The target surface in this example is a patch where loops meet helices. One loop carries a lysine, a small alanine and a tyrosine. Beside it, helices offer threonines, small nonpolar residues, a phenylalanine and several positive charges. A binder here needs negative charge for the basic residues and nonpolar side chains for the rest. The target is a DUF3806 domain-containing protein from Bacteroidota, and the binder is a three-helix miniprotein. Every structure and every verdict on binding below is computed; none has been measured.

Target sequence: MSEQRLKLTRDDFEEWLFSLPDKQQEFKTLFFDKTGVKLDYSIEALDDIEAWLLNSFEKKEDLLKEDNKHLLDLIVSYVGGIFRENLNAKWDIDLENEKNAYYRLPIITNDQMSVPVSPHTLITASIGRKKGNFISTVLKNTIKNLNK

Starting binder sequence: SDKILIEAYENVINLVTMLAKQNPNHESVQEVKDALKASKAWLKELQDGHKAGIKLTKKTRKQVRKAISNLADHIEVMMS

Predicted starting complex, target first:
């Protein structure tokens, strides 16, 4: 989280965006190898991912270790992709305002969203909350708010 | 700089405060309000120390960054 947060330039972010389809496929393969579950890019897949996160990591700091940097990037890519599709949104990044809570973190946003979604922060919050449906609940609530 | 870090902490405190006010019936709102109370108290200490010319230690800067991260998680909580 922190290294990706601090080192992205606009060109790095554009290259990161280009790599997303390959990373999303890599995560799907990795997840099947670890769990036997074939993810289908659905809202329901978020609950499978969260169950695995809660079983694998006691606290967010365990996932944030350097050895898990690539894994976290894969999870962010896949989870964020589901949000982007369901919200008809785009990826963006704030590389200028160091006071922004999401400074240098990829976000999902569109013109109708008053608060963007950060998949990094969403994942860490889900581990802390331990609900099992936290990530999917945020997506469902955001869809509901945008349809009003 | 210490000023920028303290202002980042203030900004996330303000955002989470706004979200808690906008969602007073959220099941987690009291937990979030309790975290905000502690955070606001520490922010005041950091601001007062900075005005007095006190530099933050490396340990304290790391603790502030962690507090910012934990409050950012509460943004997501309020959206859940």
């Amino acid at each position: 989280m922190s290294e990706q947060r601090l080192k992205l330039t606009r060109d790095d972010f554009e290259e990161w965006l280009f790599s997303l389809p390959d990373k999303q496929q890599e995560f799907k393969t990795l997840f099947f190898d670890k769990t036997g579950v074939k993810l289908d890019y659905s809202i329901e897949a978020l609950d499978d991912i969260e169950a695995w996160l809660l079983n694998s990591f006691e606290k967010k700091e365990d996932l944030l270790k350097e050895d898990n940097k690539h894994l976290l990037d894969l999870i962010v890519s896949y989870v964020g992709g589901i949000f982007r599709e369901n919200l008809n949104a785009k990826w963006d990044i704030d590389l200028e305002n160091e006071k922004n809570a999401y400074y240098r973190l990829p976000i999902i946003t569109n013109d109708q969203m008053s608060v963007p979604v950060s998949p990094h922060t969403l994942i860490t919050a889900s581990i802390g909350r331990k609900k099992g449906n936290f990530i999917s609940t945020v997506l469902k609530n955001t869809i509901k708010n945008l349809n009003k | 700089s210490d000023k920028i870090l303290i202002e980042a902490y203030e900004n996330v405190i303000n955002l989470v405060t706004m979200l808690a006010k906008q969602n007073p019936n959220h099941e987690s709102v009291q937990e979030v309000k309790d975290a905000l109370k502690a955070s606001k108290a520490w922010l005041k200490e950091l601001q007062d120390g900075h005005k007095a010319g006190i530099k933050l230690t490396k340990k304290t800067r790391k603790q502030v960054r962690k507090a910012i991260s934990n409050l950012a998680d509460h943004i997501e909580v309020m959206m859940s």

On the target, the loop is E98 to Y102, and the helical residues include K60, T121 to A125, R129, F134 and N141. In the starting model, binder helix 1 meets the loop, with E7 forming a salt bridge to K99. Binder residues E27 and E31 pair with K131 and R129. Helix 3 lies across the target helices: D73 pairs with K60, E76 and V77 pack on F134, and I75 packs on Y102. This design is the first incumbent.

The first variant is A8K, on binder helix 1. The mutant is classified as affinity-enhancing by prediction, better than the incumbent, and is carried forward. A8 packs on target K99, and so does K8. Binder N11 also gains a hydrogen bond to the backbone of K99. Lysine's longer chain probably offers more surface for packing, since two like charges would not attract each other.

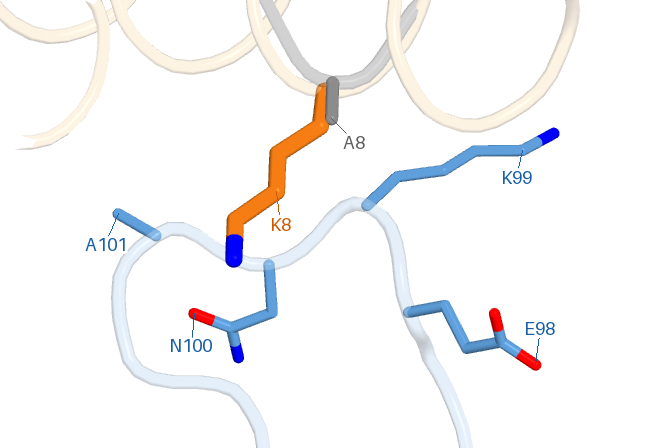
Close-up of A8K, with the old side chain in gray, the new one in orange and target residues E98, K99, N100 and A101 in blue. Only one of the repeated predictions is pictured each time, with dashes for its possible hydrogen bonds; the text goes by what most predictions agree on, which may be fewer bonds.

Next comes E7D, one turn of helix before N11. Its predicted affinity flag is flat: the variant ranks about level with the incumbent, which stays. Both the old glutamate and the new aspartate pack on target K99 and form a salt bridge with it. The likely reason is that the negative charge, which both share, matters more here than the difference in length.

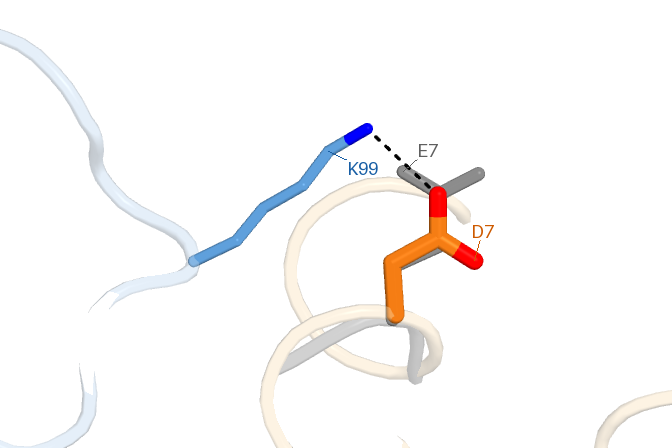
Close-up of E7D with target residue K99.

The variant V77N/S80L changes the end of helix 3 and the loop after it. If it is engineered into this binder, the target is predicted to find it a far looser partner, so the incumbent stays. V77 packs on target R129 and F134, contacts that N77 almost entirely loses. L80 keeps the backbone hydrogen bond to N141 and adds packing on K131 and T137 to that on F134. Polar asparagine probably suits F134 less well than valine does, though the pair cannot be separated.

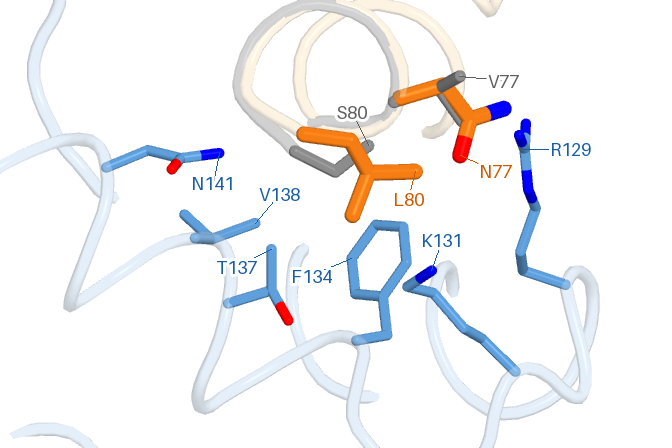
Close-up of V77N and S80L with target residues R129, K131, F134, T137, V138 and N141.

E7D returns in E7D/S69A/A72I, with two replacements on helix 3. The mutant is classified as affinity-enhancing by prediction, and becomes the incumbent. D7 keeps its salt bridge to target K99. A69 gives up the hydrogen bond S69 made to K60, while I72 packs on A101, Y102 and T121, where A72 made little contact. Isoleucine's larger nonpolar side chain plausibly helps. E7D alone was flat, so the gain more likely lies with the other two replacements, which remain unseparated.

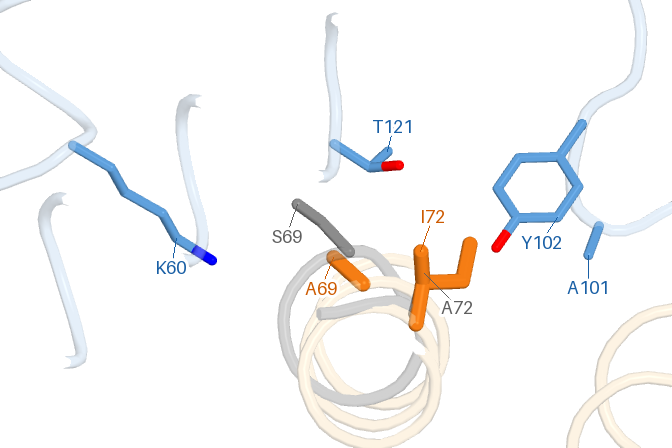
Close-up of S69A and A72I with target residues K60, A101, Y102 and T121.

The variant D73E/E76P works further along helix 3. Its predicted affinity flag is up, and it becomes the incumbent. In the previous model D73 only grazes target A125; E73 packs on K60, T124 and A125, with a salt bridge to K60 and a hydrogen bond to T124. The extra length of glutamate probably helps it reach them. P76 keeps packing on T121 and F134 but loses E76's hydrogen bonds to Y102 and T121, so the contacts do not show what proline contributes, if anything.

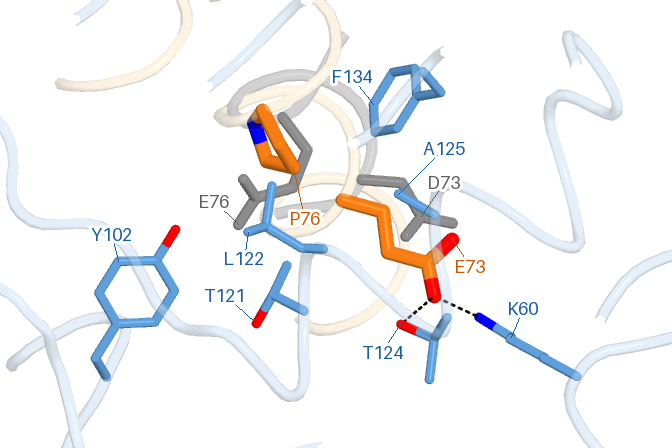
Close-up of D73E and E76P with target residues K60, Y102, T121, L122, T124, A125 and F134.

N11D/E73Y/M79V touches helix 1 and helix 3 together. With these replacements engineered in, the target is predicted to find the binder a looser partner, and the incumbent stays. D11 loses N11's hydrogen bond to the backbone of target K99, and D7 loses its contact with K99 as well. Y73 still packs on K60, T124 and A125 and adds T121, but has no salt bridge. V79 keeps the contacts of M79. A likely cost is that tyrosine brings no negative charge to K60.

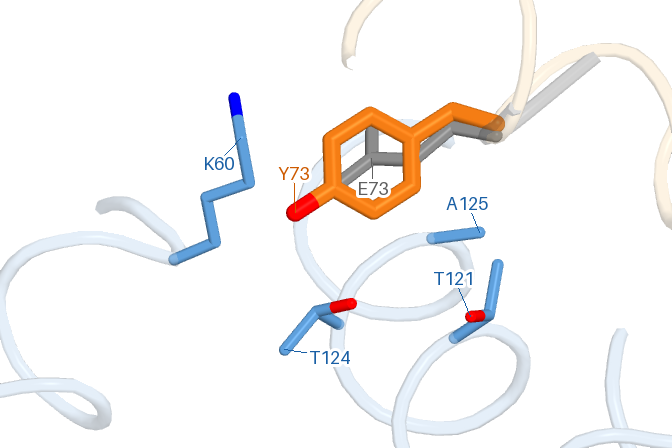
Close-up of E73Y with target residues K60, T121, T124 and A125.

L19D/I75M replaces two nonpolar residues, one on helix 1 and one on helix 3. The mutant is classified as strongly affinity-reducing by prediction, and the incumbent stays. L19 lies near target V115 with little contact, and I75 packs on Y102. The variant's placement on the target is too uncertain to read new contacts from. A charged aspartate is probably a poor neighbor for nonpolar V115, but the model cannot say which replacement does the harm.

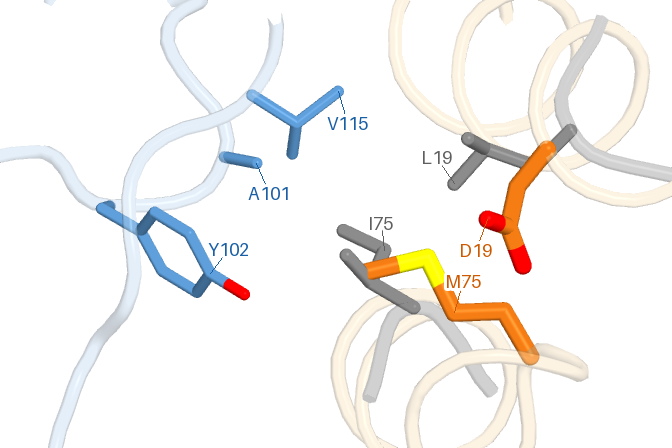
Close-up of L19D and I75M, laid onto the earlier design's pose, with target residues A101, Y102 and V115.

Position 19 changes again in L19Y/P76Y, this time to an aromatic residue. The predicted affinity flag is down, and the incumbent stays. Y19 packs on target V115. Y76 packs on V117, T121, L122 and F134, and hydrogen-bonds to T121 and to the backbone of S118. Elsewhere, S28 loses its hydrogen bond to R129 and I75 its packing on Y102. The new contacts do not explain the poorer ranking; perhaps the bulk of the two tyrosines displaces neighbors.

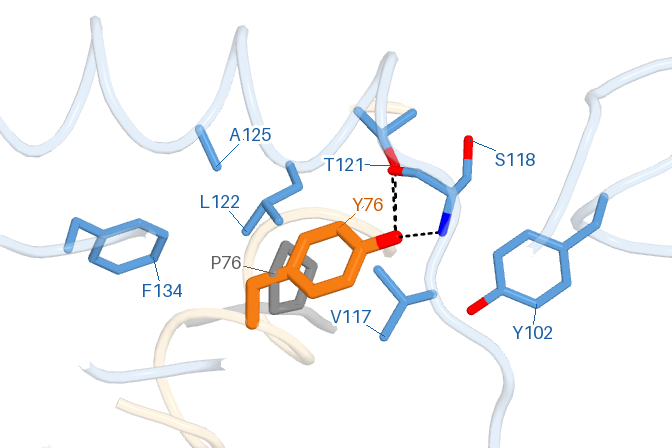
Close-up of P76Y with target residues Y102, V117, S118, T121, L122, A125 and F134.

M18Y/E31S/S80N spans helix 1, helix 2 and the final loop. Engineered into this binder, it is predicted to make a looser partner for the target, and the incumbent stays. Y18 finds no lasting contact. S31 gives up E31's salt bridge with target R129. N80 retains the packing on F134 and the backbone hydrogen bond to N141, and adds hydrogen bonds to K131 and to the backbone of F134. Loss of the negative charge facing R129 may outweigh those gains.

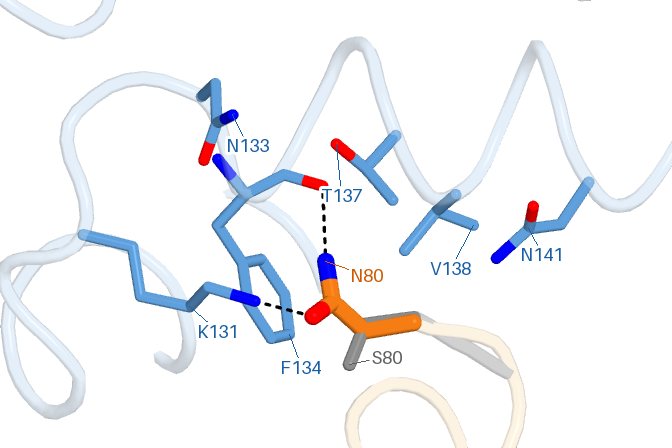
Close-up of S80N with target residues K131, N133, F134, T137, V138 and N141.

D7E/E31H/I75P restores glutamate at 7 and changes helices 2 and 3. The mutant is classified as strongly affinity-reducing by prediction, and the incumbent stays. Before the change, D7 pairs with target K99, E31 with R129, and I75 packs on Y102. Afterward, the complex is not modelled reliably enough to assign contacts. Proline tends to disrupt helices, and P75 would sit directly before P76, which may contribute; the three replacements are not separated.

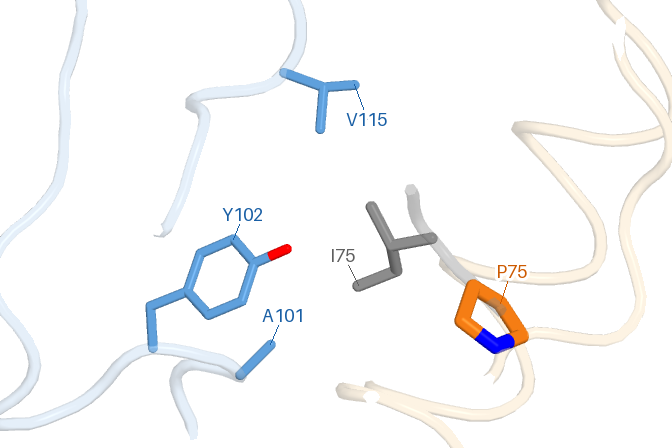
Close-up of I75P, laid onto the earlier design's pose, with target residues A101, Y102 and V115.

K8H/N11L alters the part of helix 1 that faces the loop. Its predicted affinity flag is sharply down, and the incumbent stays. H8 still packs on target K99 and gains a hydrogen bond to the backbone of N100. L11 packs on K99 but loses the hydrogen bond N11 makes to that residue's backbone. Leucine's side chain cannot hydrogen-bond, which is a likely part of the cost, though these contacts hardly account for so large a drop.

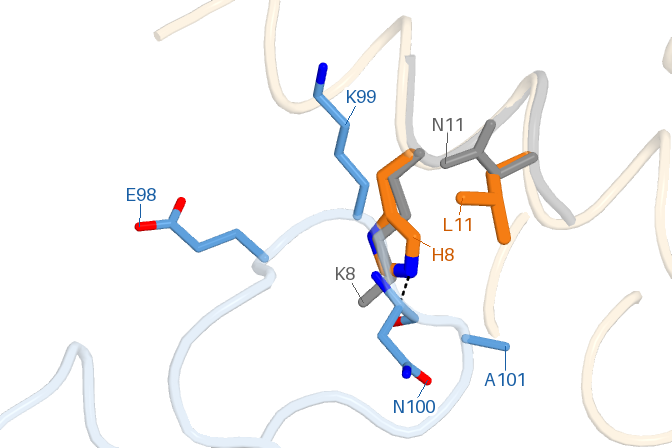
Close-up of K8H and N11L with target residues E98, K99, N100 and A101.

D7E/I72T pairs a like-charged swap with a smaller, more polar residue on helix 3. If it is engineered in, the target is predicted to find an essentially unchanged partner, and the incumbent stays. E7 keeps both the packing and the salt bridge with target K99. T72 still packs on Y102 but no longer on A101, while binder N70 gains a hydrogen bond to K60. Threonine keeps a methyl group, which may be enough to preserve the contact with Y102.

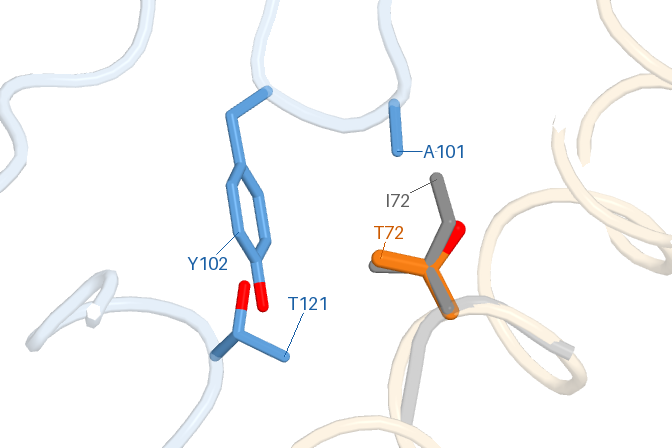
Close-up of I72T with target residues A101, Y102 and T121.

K8M/E27Q/E31N removes three charges from the binder. The mutant is classified as affinity-reducing by prediction, and the incumbent stays. M8 packs on target K99 and adds A101. Q27 loses the salt bridge E27 makes with K131, and N31 loses the one E31 makes with R129. I75 also drops its packing on Y102. The simplest inference is that neutral side chains serve these basic target residues less well than glutamates do.

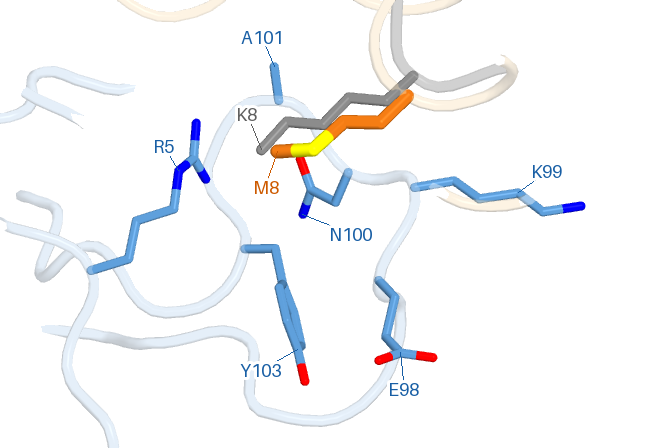
Close-up of K8M with target residues R5, E98, K99, N100, A101 and Y103.

M79Y is a single replacement near the end of helix 3. Its predicted affinity flag is flat, and the incumbent stays. M79 packs on target V138; Y79 does not. The hydrogen bond to N141 survives, as it comes from the binder's backbone, not from the side chain. That persistence may explain why the change costs so little, even as I75 loses its packing on Y102.

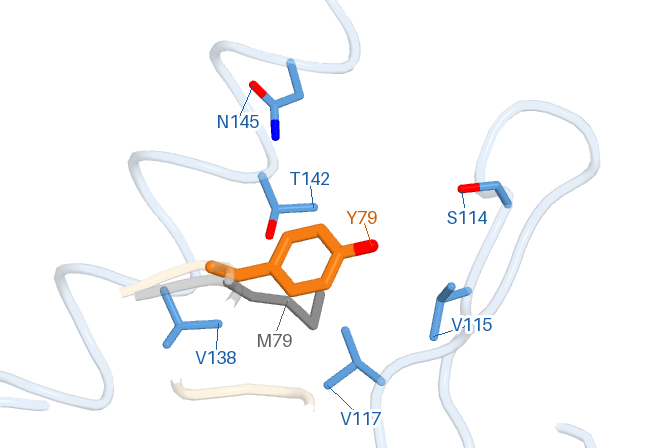
Close-up of M79Y with target residues S114, V115, V117, V138, T142 and N145.

L15V/P76A trims one side chain on helix 1 and another on helix 3. Engineered into this binder, it is predicted to make a looser partner for the target, and the incumbent stays. L15 has only slight contact with target A101 and V115, and V15 has none that lasts. A76 keeps the packing on F134 but loses T121. The smaller side chains probably fill the interface less well, with the two effects unseparated.

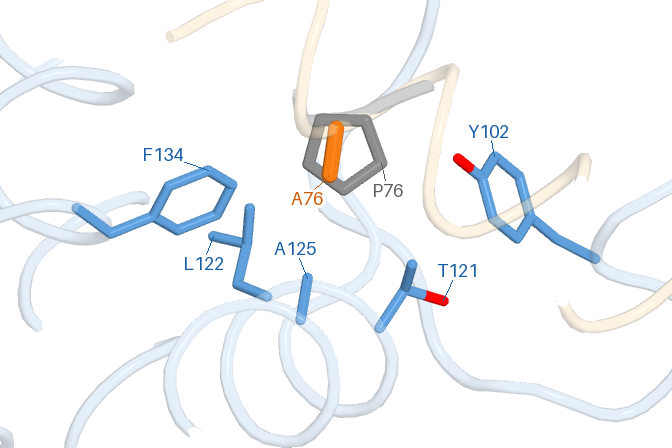
Close-up of P76A with target residues Y102, T121, L122, A125 and F134.

D7E/E73D/P76E exchanges acids at 7 and 73 and puts one back at 76. The mutant is classified as affinity-reducing by prediction, and the incumbent stays. E7 still pairs with target K99. D73 loses K60 and T124, pairing with R129 instead. E76 regains hydrogen bonds to Y102 and T121 and packs more widely. Aspartate's shorter reach probably hurts at 73, while the richer contacts at 76 do not rescue the variant.

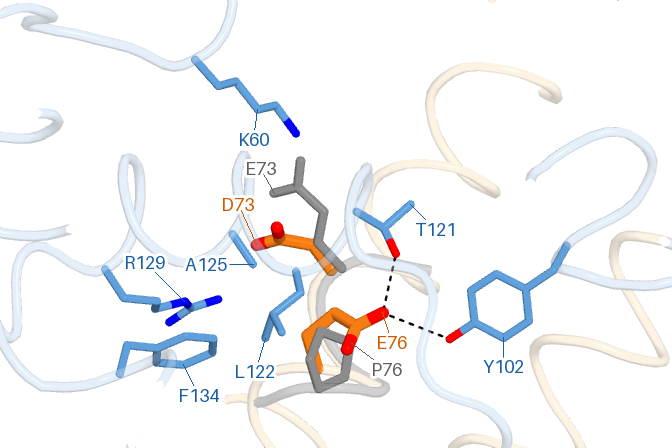
Close-up of E73D and P76E with target residues K60, Y102, T121, L122, A125, R129 and F134.

The overall best is therefore the incumbent set by D73E/E76P. It differs from the start by E7D, A8K, S69A, A72I, D73E and E76P, and is predicted to bind far better than the starting design.

Final binder sequence: SDKILIDKYENVINLVTMLAKQNPNHESVQEVKDALKASKAWLKELQDGHKAGIKLTKKTRKQVRKAIANLIEHIPVMMS

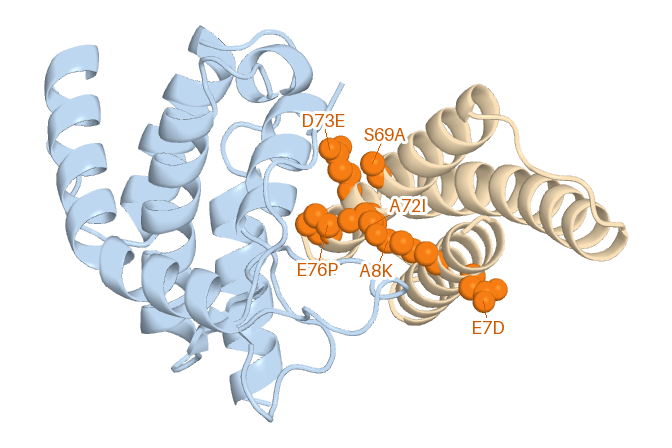
The whole final complex, with the target in pale blue, the binder in pale orange and the side chains that differ from the start as orange spheres.

What this target wants, as far as the predictions show, is acidic side chains placed against its basic residues, with nonpolar packing between them. At binder position 7, either acid serves for K99. Glutamates at 27 and 31 suit K131 and R129, and every variant that neutralizes position 31 ranks lower, though always alongside other changes. At 73, glutamate is favored for K60 and T124; the variants with tyrosine or aspartate there both do worse, again in combinations.

On helix 1, lysine at 8 improves on alanine by itself. Asparagine at 11 is worth keeping for its hydrogen bond to the backbone of K99, since variants with aspartate or leucine lose both that bond and rank. On helix 3, a side chain with some nonpolar surface suits 72, where isoleucine arrives with a gain and threonine appears tolerated. Isoleucine at 75 and valine at 77 look best left alone, as does leucine at 19. Proline at 76 outlasts tyrosine, alanine and glutamate, all tested in combinations, for reasons the contacts leave unclear. Position 79 is more forgiving, since its backbone makes the bond to N141.

The predictions advise against removing acids that face K60, R129 or K131, against placing a polar residue at 77, and against a second proline beside P76. They also warn against judging by contacts alone: several variants gain hydrogen bonds or packing and still rank lower.